# Substitutions in a nanobody designed against ribosomal protein uL23

The target is bacterial uL23, a protein of the large ribosomal subunit. Its site combines helix, strand and loop residues, including a C-terminal stretch with aromatic and acidic side chains.

Target sequence: MNIYDVIKKPLITEKTTVEKDDKNVIAFVVNGAANKIEIKAAVEKLFNAQVSAVNTVNVAGKTKRTAKGIGKRSNWKKAYVTLKEGSNVDFFEA

Starting nanobody: QVQLQESGGGLVQPGGSLRLSCAASGRTYNIQWASWFRQAPGKEREFVATAAWDVDLAFYADSVQGRFTVSRDNAKNTVYLQMNSLKPEDTAVYYCAINIKITPGTTEKYWGQGTQVTVSS

The two are predicted to dock like this:
């Protein structure tokens, strides 16, 4: 997979639960076909980052009521990317 | 070592448009990302948009997606933010920022001084 097709957008509102020894976790919406190896490579290349771990999760789309009955939003894939000590991705930090 | 200067802010009515510019000077090679942030009164600074310097790739905050477009002119070391369909909620000081690669795994971020955008009926 082309590395420029892997990362769809950062999840700016996602909070990390671990901030120890300068480690950071950053969340992204990623291409559903992307695997952890591709996600690591894309983040390292695009953001000049050093990645220690990638965890992915598939998120079910929310159900909503429509005029014709019940509809559902599309499922999407989330990646939690843990950076090595001393590395950061800060284009969305103030 | 790098200086950023924003311009193009001002007062505009709802539904209007503005184009912000950010010119970089000083040590301006190895730019990786050029970004826009904003800070409304009483709120924390928030991400607006970013563009990769060397590839056609951009990301936008959900609140501006489809209304704002980030672009750059690499020959002039300048990044732009085209803001269309402006709303009162877009009122803020807008800051540009540039990420420069120093070494693998090490990047520096530089900030401009900000330009005021006010959207008022």
């Amino acid at each position: 997979m082309n590395i420029y097709d892997v990362i769809k957008k950062p999840l700016i509102t996602e909070k990390t639960t671990v901030e120890k020894d300068d480690k950071n976790v950053i969340a992204f919406v990623v291409n559903g076909a992307a695997n952890k190896i591709e996600i690591k490579a894309a983040v390292e290349k695009l953001f000049n980052a050093q990645v220690s771990a990638v965890n992915t999760v598939n998120v079910a789309g929310k159900t909503k009521r429509t005029a014709k009955g019940i509809g559902k939003r599309s499922n999407w894939k989330k990646a939690y990317v843990t950076l090595k000590e001393g590395s950061n991705v800060d284009f969305f930090e103030a | 070592q790098v200086q950023l200067q924003e311009s193009g802010g001002g007062l505009v009515q709802p539904g209007g448009s503005l184009r912000l510019s950010c010119a970089a000077s000083g040590r301006t090679y190895n730019i990786q990302w050029a970004s826009w942030f904003r800070q409304a009164p009483g709120k924390e600074r928030e991400f607006v948009a970013t563009a990769a310097w060397d590839v056609d790739l951009a990301f936008y905050a959900d609140s501006v997606q489809g209304r704002f477009t980030v672009s750059r002119d690499n020959a002039k070391n300048t990044v732009y933010l085209q803001m269309n369909s402006l709303k009162p909620e877009d009122t803020a000081v807008y800051y540009c920022a540039i990420n420069i690669k120093i070494t693998p795994g090490t990047t520096e971020k530089y900030w401009g001084q900000g330009t005021q955008v006010t959207v008022s009926s």

All structures and effects described here are model predictions, untested by experiment. Numbering is sequential along each chain rather than by antibody convention. Each variant is built on and compared with the template, the best design so far. Substituted residues belong to the binder, and their contact partners to the target.

## Ser35 to Glu, Thr50 to Asp, Val55 to Ile

Ser35 (CDR1) grazes target Phe91, while in CDR2 Thr50 rests against Phe91 and Val55 against Tyr4. Together, the substitutions are likely to be strongly detrimental to binding. No reliable pose emerges, perhaps because carboxylates are costly to bury against an aromatic ring near target Asp90.

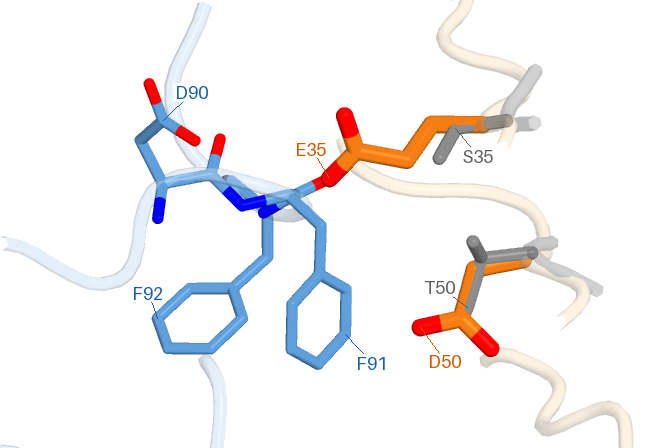
Thr50 to Asp and Ser35 to Glu overlaid on the template pose near Asp90, Phe91 and Phe92, with old side chains gray, new ones orange and target residues blue. Throughout, dashed lines are the polar contacts of just the one model drawn; the text counts only contacts that most of the models share.

## Phe59 to Leu, Gly105 to Leu, Thr106 to Ile

Phe59 (CDR2) covers target Ile7 through Pro10, Phe47 and Phe91. In CDR3, the backbones of Gly105 and Thr106 hydrogen-bond to Asn48. The predicted result: binding deteriorates sharply. The complex cannot be modelled with confidence; one possibility is that leucine at 105 distorts the loop.

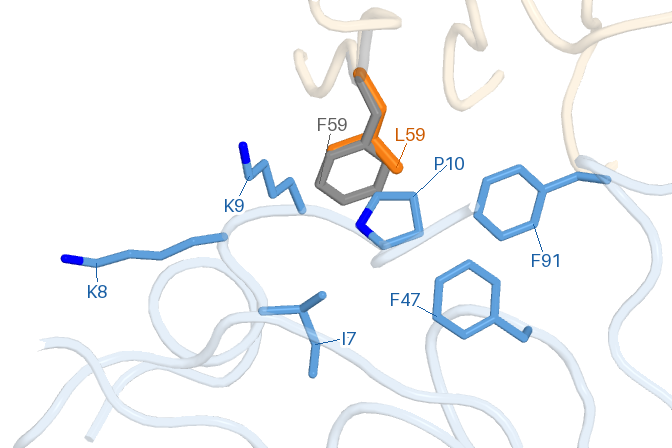
Phe59 to Leu overlaid on the template pose near target Ile7 through Pro10.

## Tyr29 to Asp, Thr107 to Asn

Tyr29 (CDR1) has no stable contact, and Thr107 (CDR3) hydrogen-bonds to target Asn48. Introducing both substitutions improves predicted binding, and this variant becomes the template. Asn107 keeps that bond and reaches the backbones of target Phe47, Asn48 and Asn88, while binder Gly105 gains bonds to Ser87 and Asn88. An amide, both donor and acceptor, plausibly suits this exposed backbone, although the non-contacting Asp29 may contribute.

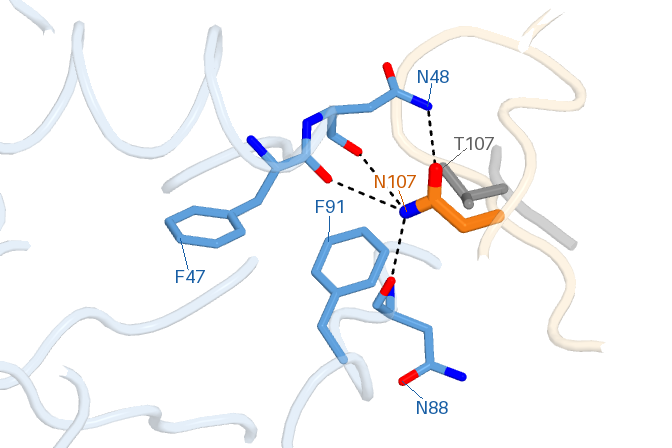
Thr107 to Asn with target Phe47, Asn48, Asn88 and Phe91.

## Thr103 to Ser, Thr106 to Tyr

Both CDR3 threonines bond to target Asn48 through their backbones. The pair is likely beneficial for binding and is carried forward. Both bonds persist, Tyr106 lies against Asn88, and binder Lys109 settles against Asp90. The ring may add contact surface without disturbing the loop.

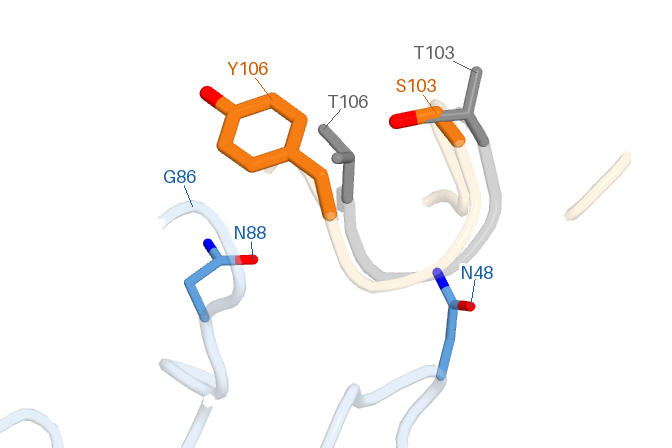
Thr106 to Tyr and Thr103 to Ser with target Asn48, Gly86 and Asn88.

## Ala34 to Gly, Thr50 to Ile, Ile102 to Lys

Thr50 contacts target Phe92 in this template; Ala34 (CDR1) and Ile102 (CDR3) have no steady partners. The modelled outcome: binding improves, and all three substitutions enter the template. Ile50 spans Phe91 and Phe92, and binder Trp33 gains contact with Leu46. Replacing a hydroxyl with hydrocarbon probably suits these rings, though that effect is not isolated.

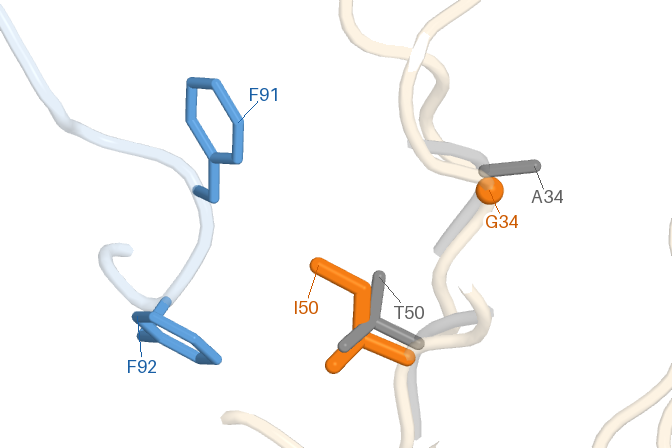
Thr50 to Ile and Ala34 to Gly with target Phe91 and Phe92.

## Val55 to Ser, Asn99 to Arg

Val55 touches target Tyr4, and Asn99 (CDR3) touches Phe91. These substitutions bring a predicted decline in binding. Both contacts survive and Arg99 forms a salt bridge with Asp90, but binder Gly105 and Tyr106 lose interactions with Asn88, and Asn107 its bond to target Phe47. The long arginine may displace CDR3.

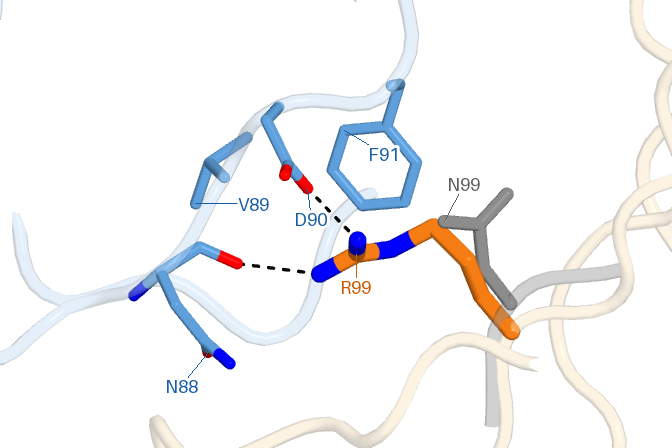
Asn99 to Arg with target Asn88 through Phe91.

## Leu57 to Asp, Asn99 to Lys, Asn107 to Gln

Leu57 (CDR2) meets target Leu46, Asn99 meets Phe91, and Asn107 bridges Phe47, Asn48 and Asn88. Relative to the template, the combination is likely to be very harmful to binding. No dependable pose is found. Charges beside nonpolar residues and an overlong amide at 107 are both plausible causes.

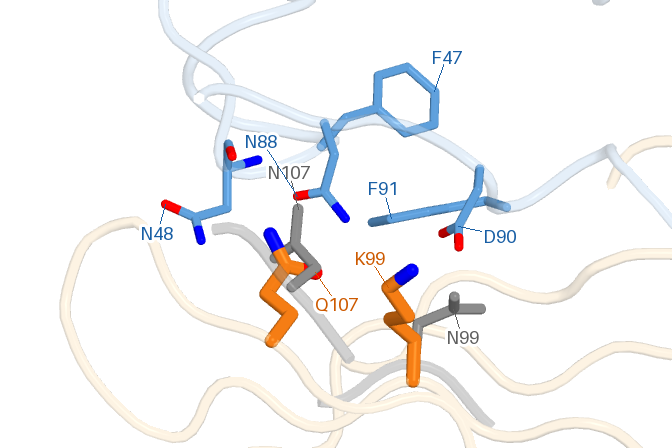
Asn107 to Gln and Asn99 to Lys overlaid on the template pose near target Asn48, Asn88 and Asp90.

## Leu57 to Arg, Gly105 to Phe

Leu57 lies against target Leu46, and the Gly105 backbone bonds to Asn48, Ser87 and Asn88. The prediction here: binding deteriorates. Arg57 trades Leu46 for the backbones of Tyr4 and Ile7. Phe105 keeps Asn48 and touches Ala49 and Gln50 but loses Ser87 and Asn88, suggesting that a side chain prevents the close approach glycine allows.

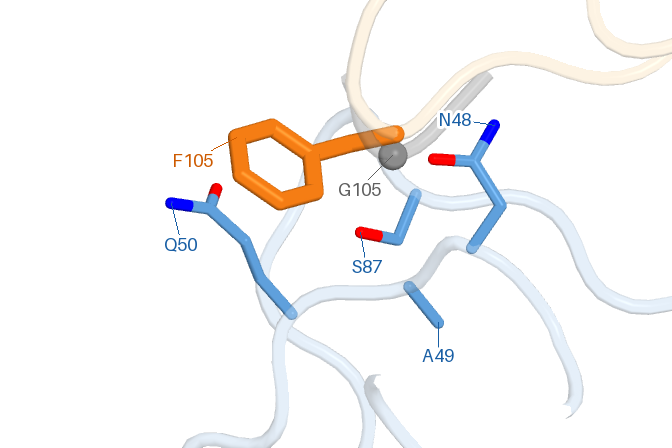
Gly105 to Phe with target Asn48 through Gln50 and Ser87.

## Trp33 to Tyr, Tyr106 to Thr

Trp33 (CDR1) bonds to the target Leu46 backbone and contacts Leu46, Phe47 and Phe91; Tyr106 bonds to Asn48 and leans on Asn88. Making both substitutions lowers predicted binding. Tyr33 retains only target Phe47, and Thr106 only Asn48. New contacts from binder Gln32 apparently cannot offset the reduced aromatic surface.

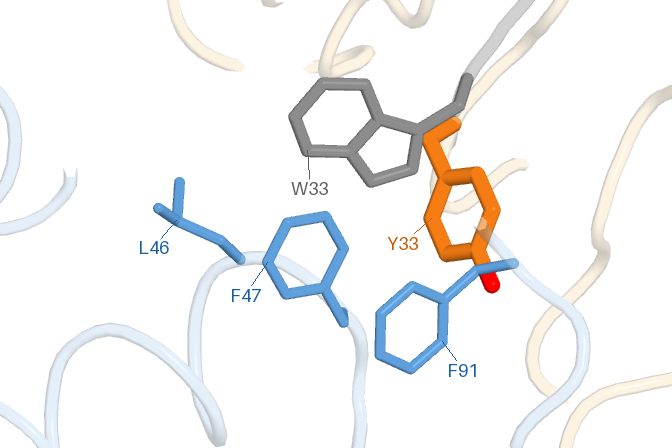
Trp33 to Tyr with target Leu46, Phe47 and Phe91.

## Val55 to Ala, Phe59 to Gly

Val55 contacts target Tyr4, and Phe59 covers Ile7 through Pro10 and Phe92. The pair is likely about neutral for binding, and the template stands. Gly59 merely brushes Pro10, Ala55 touches Tyr4 and Leu46, and binder Trp33 exchanges Leu46 for Val89 as Gln32 engages Asn48. This rearrangement may compensate for the missing ring.

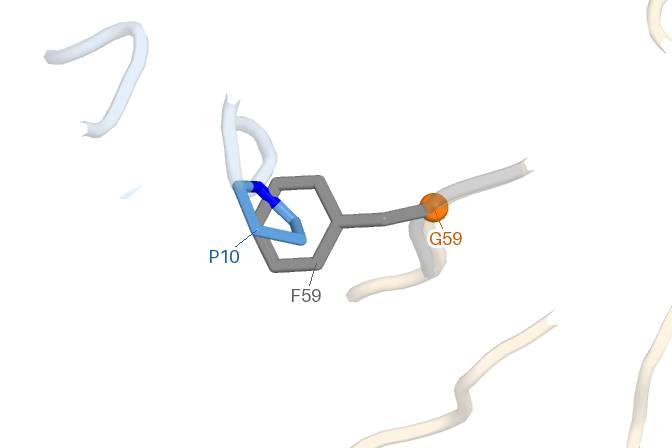
Phe59 to Gly near target Pro10, with the old binder overlaid on the new pose.

## Asn99 to Ile, Lys101 to Val

In CDR3, Asn99 touches target Phe91 and Lys101 touches Asn48. The computed result: binding holds roughly steady, and neither substitution is adopted. Each new residue keeps the same partner, suggesting that compact nonpolar side chains suffice here.

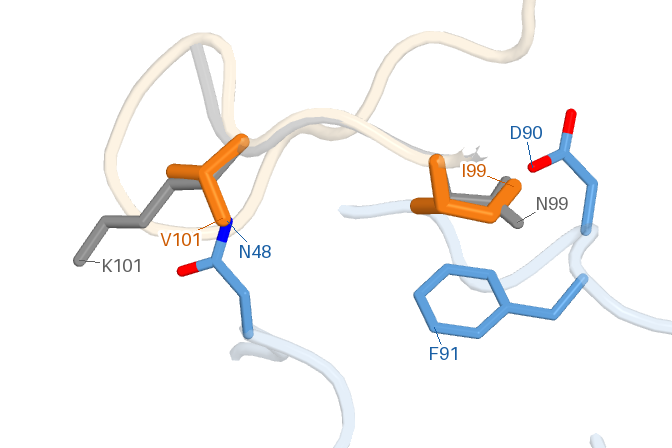
Asn99 to Ile and Lys101 to Val with target Asn48, Asp90 and Phe91.

## Leu57 to Lys, Pro104 to Gly

Leu57 contacts target Leu46, while Pro104 (CDR3) skims Asn48 and Gln50. Introducing both gives no clear shift in predicted binding, so the template is retained. Lys57 bonds to the Tyr4 and Ile7 backbones, and Gly104 skims Gln50, Gly86 and Ser87. Binder Gln32 gains contacts while Ser103 and Gly105 release Asn48, so gains and losses may cancel.

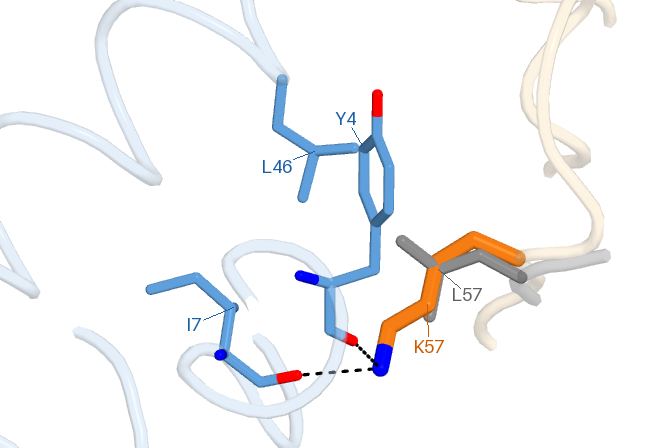
Leu57 to Lys with target Tyr4, Ile7 and Leu46.

## Phe59 to Arg, Gly105 to Phe, Tyr106 to Arg

Phe59 lies over target Ile7 through Pro10, while Gly105 and Tyr106 engage Asn48 and Asn88. This set is likely to be severely detrimental to binding. No credible pose results. Arg59 might be repelled by target Lys8 and Lys9, and Phe105 may again obstruct the loop.

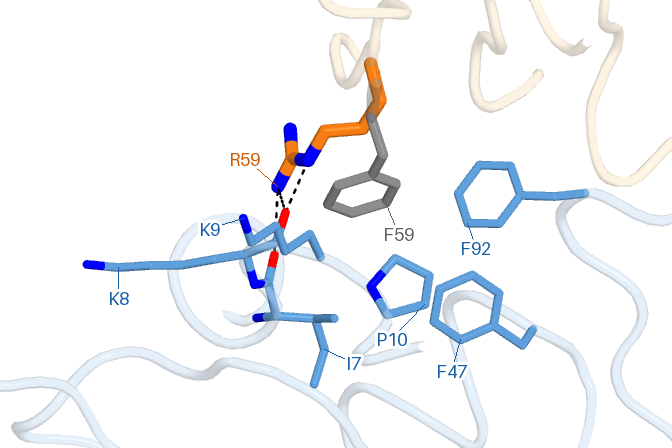
Phe59 to Arg with target Ile7 through Pro10, Phe47 and Phe92.

## Gly105 to Ser, Asn107 to Gln

Both original residues hydrogen-bond to target Asn48 and Asn88, among other partners. The predicted effect: binding deteriorates greatly. Ser105 only grazes Asn48 and Gln107 keeps only Phe91, although the binder's Pro104 backbone picks up Asn48. The network seems to depend on a fit that even small additions disrupt.

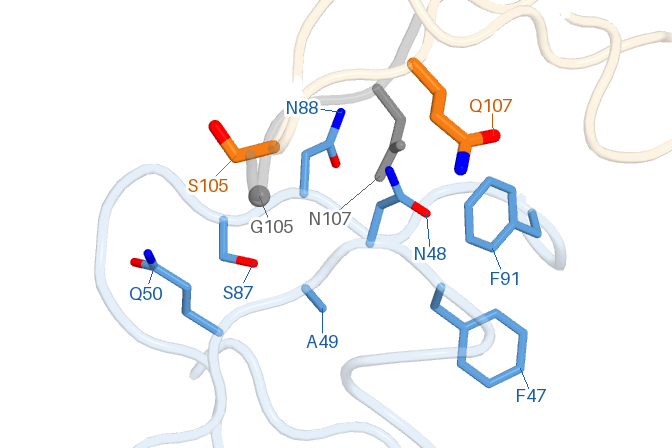
Asn107 to Gln and Gly105 to Ser with target Asn48, Ser87, Asn88 and Phe91.

## Leu57 to Lys, Asn99 to Trp

Leu57 rests against target Leu46, and Asn99 against Phe91. Together the substitutions produce a decline in modelled binding. Lys57 again reaches the Tyr4 and Ile7 backbones; Trp99 contacts Asp90 and Phe91, while binder Lys109 loses Asp90. Since Lys57 appeared in a neutral variant, crowding by tryptophan is the likelier cause.

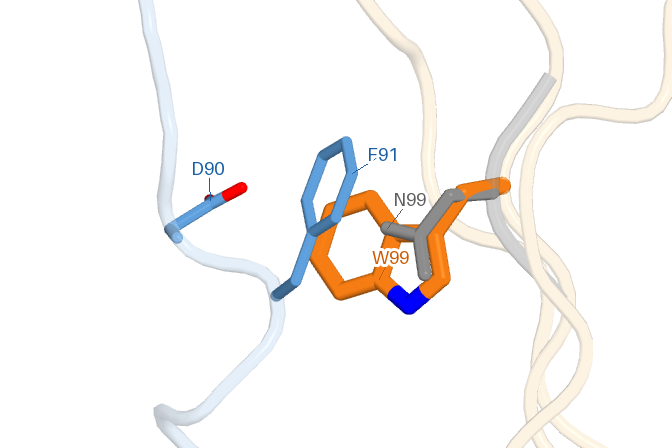
Asn99 to Trp with target Asp90 and Phe91.

## Gly34 to Ala, Tyr106 to Thr, Asn107 to Thr

Gly34 has no steady partner, whereas Tyr106 and Asn107 both engage target Asn48 and Asn88. Restoring these starting residues is likely detrimental to binding. Ala34 makes no stable contact. Both threonines keep Asn48 but lose Asn88, and binder Gly105 releases Ser87, suggesting that CDR3 needs to hold both sides of the site.

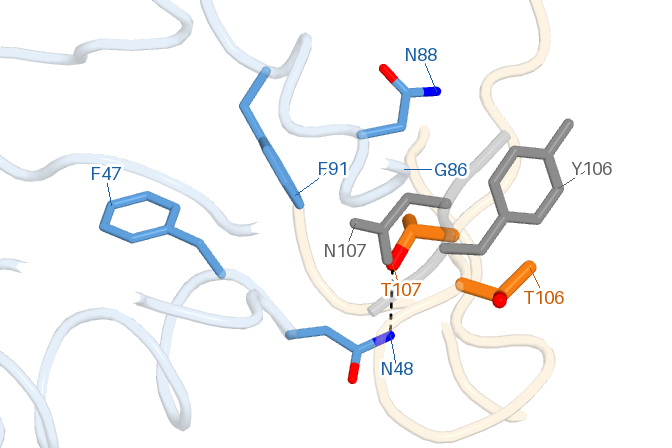
Asn107 to Thr and Tyr106 to Thr with target Phe47, Asn48 and Asn88.

## Phe59 to Val, Asn107 to Ser

Phe59 covers target Ile7 through Pro10 and Phe92; Asn107 bonds to the Phe47, Asn48 and Asn88 backbones. The modelled result: binding deteriorates markedly. Val59 keeps only Lys9 and Pro10. Ser107 retains bonds to Asn48 and, through its own backbone, Asn88, but its side chain misses the target backbone. Since Gly59 was once tolerated, the lost amide may matter more.

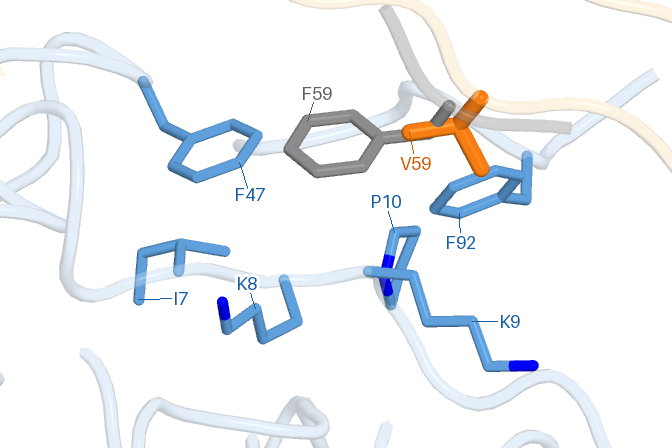
Phe59 to Val with target Ile7 through Pro10, Phe47 and Phe92.

## Ile50 to Pro, Leu57 to Ile, Phe59 to Gly

These CDR2 residues contact target Phe91 and Phe92, Leu46, and Ile7 through Pro10, respectively. Replacing all three gives a large predicted decline in binding. No trustworthy pose is obtained. Proline, lacking a backbone NH, may disrupt the binder strand that presents this surface.

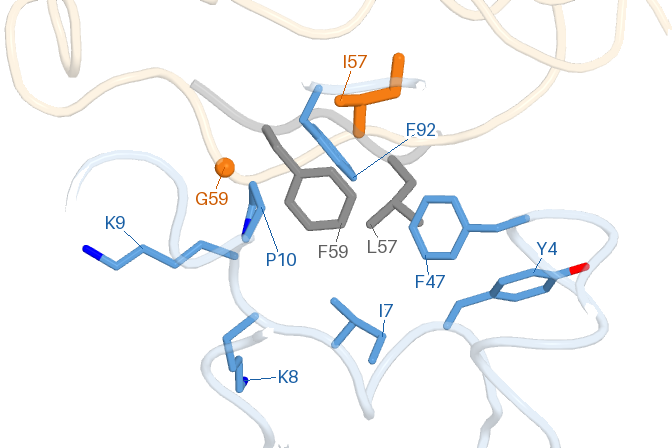
Phe59 to Gly and Leu57 to Ile overlaid on the template pose near target Tyr4 and Ile7 through Pro10.

## The final design and its interface

The best design carries Tyr29 to Asp, Ala34 to Gly, Thr50 to Ile, Thr103 to Ser, Ile102 to Lys, Thr106 to Tyr and Thr107 to Asn. It is predicted to bind far better than the starting nanobody, with moderate confidence in the interface.

Final sequence: QVQLQESGGGLVQPGGSLRLSCAASGRTDNIQWGSWFRQAPGKEREFVAIAAWDVDLAFYADSVQGRFTVSRDNAKNTVYLQMNSLKPEDTAVYYCAINIKKSPGYNEKYWGQGTQVTVSS

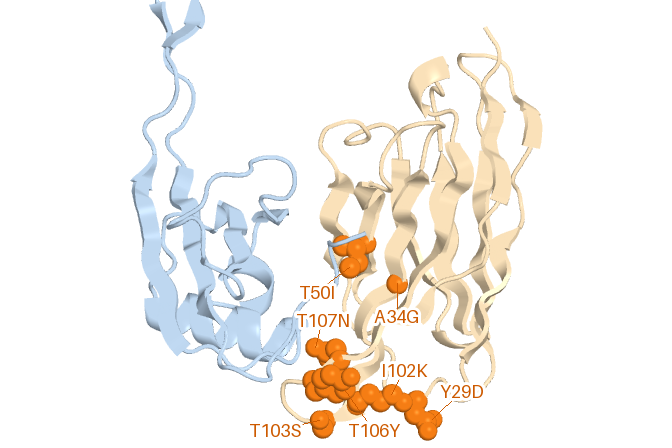
The final complex, with the target pale blue, the binder pale orange and substituted side chains as orange spheres.

The predictions favor a CDR3 that bridges target Asn48 and the Ser87–Asn88 loop, with glycine at 105, an asparagine at 107 to bond with the target backbone, and tyrosine at 106. Every variant replacing one of these fares worse, although always alongside other substitutions.

Target Leu46, Phe47, Phe91 and Phe92 favor large aromatic or aliphatic partners, supplied by binder Trp33, Ile50 and the framework's Phe37 and Phe47. At the edges, binder Asp62 pairs with Lys9 and Lys109 bonds to the Asp90 and Glu93 backbones, though neither is varied. Binder Phe59 covers Ile7 through Pro10 but is dispensable in one context.

The predictions argue against acidic residues facing Phe91, proline at 50, and long or bulky side chains at 99, where compact asparagine or isoleucine fits. They also disfavor added contacts that come at the expense of the CDR3 hydrogen-bond network.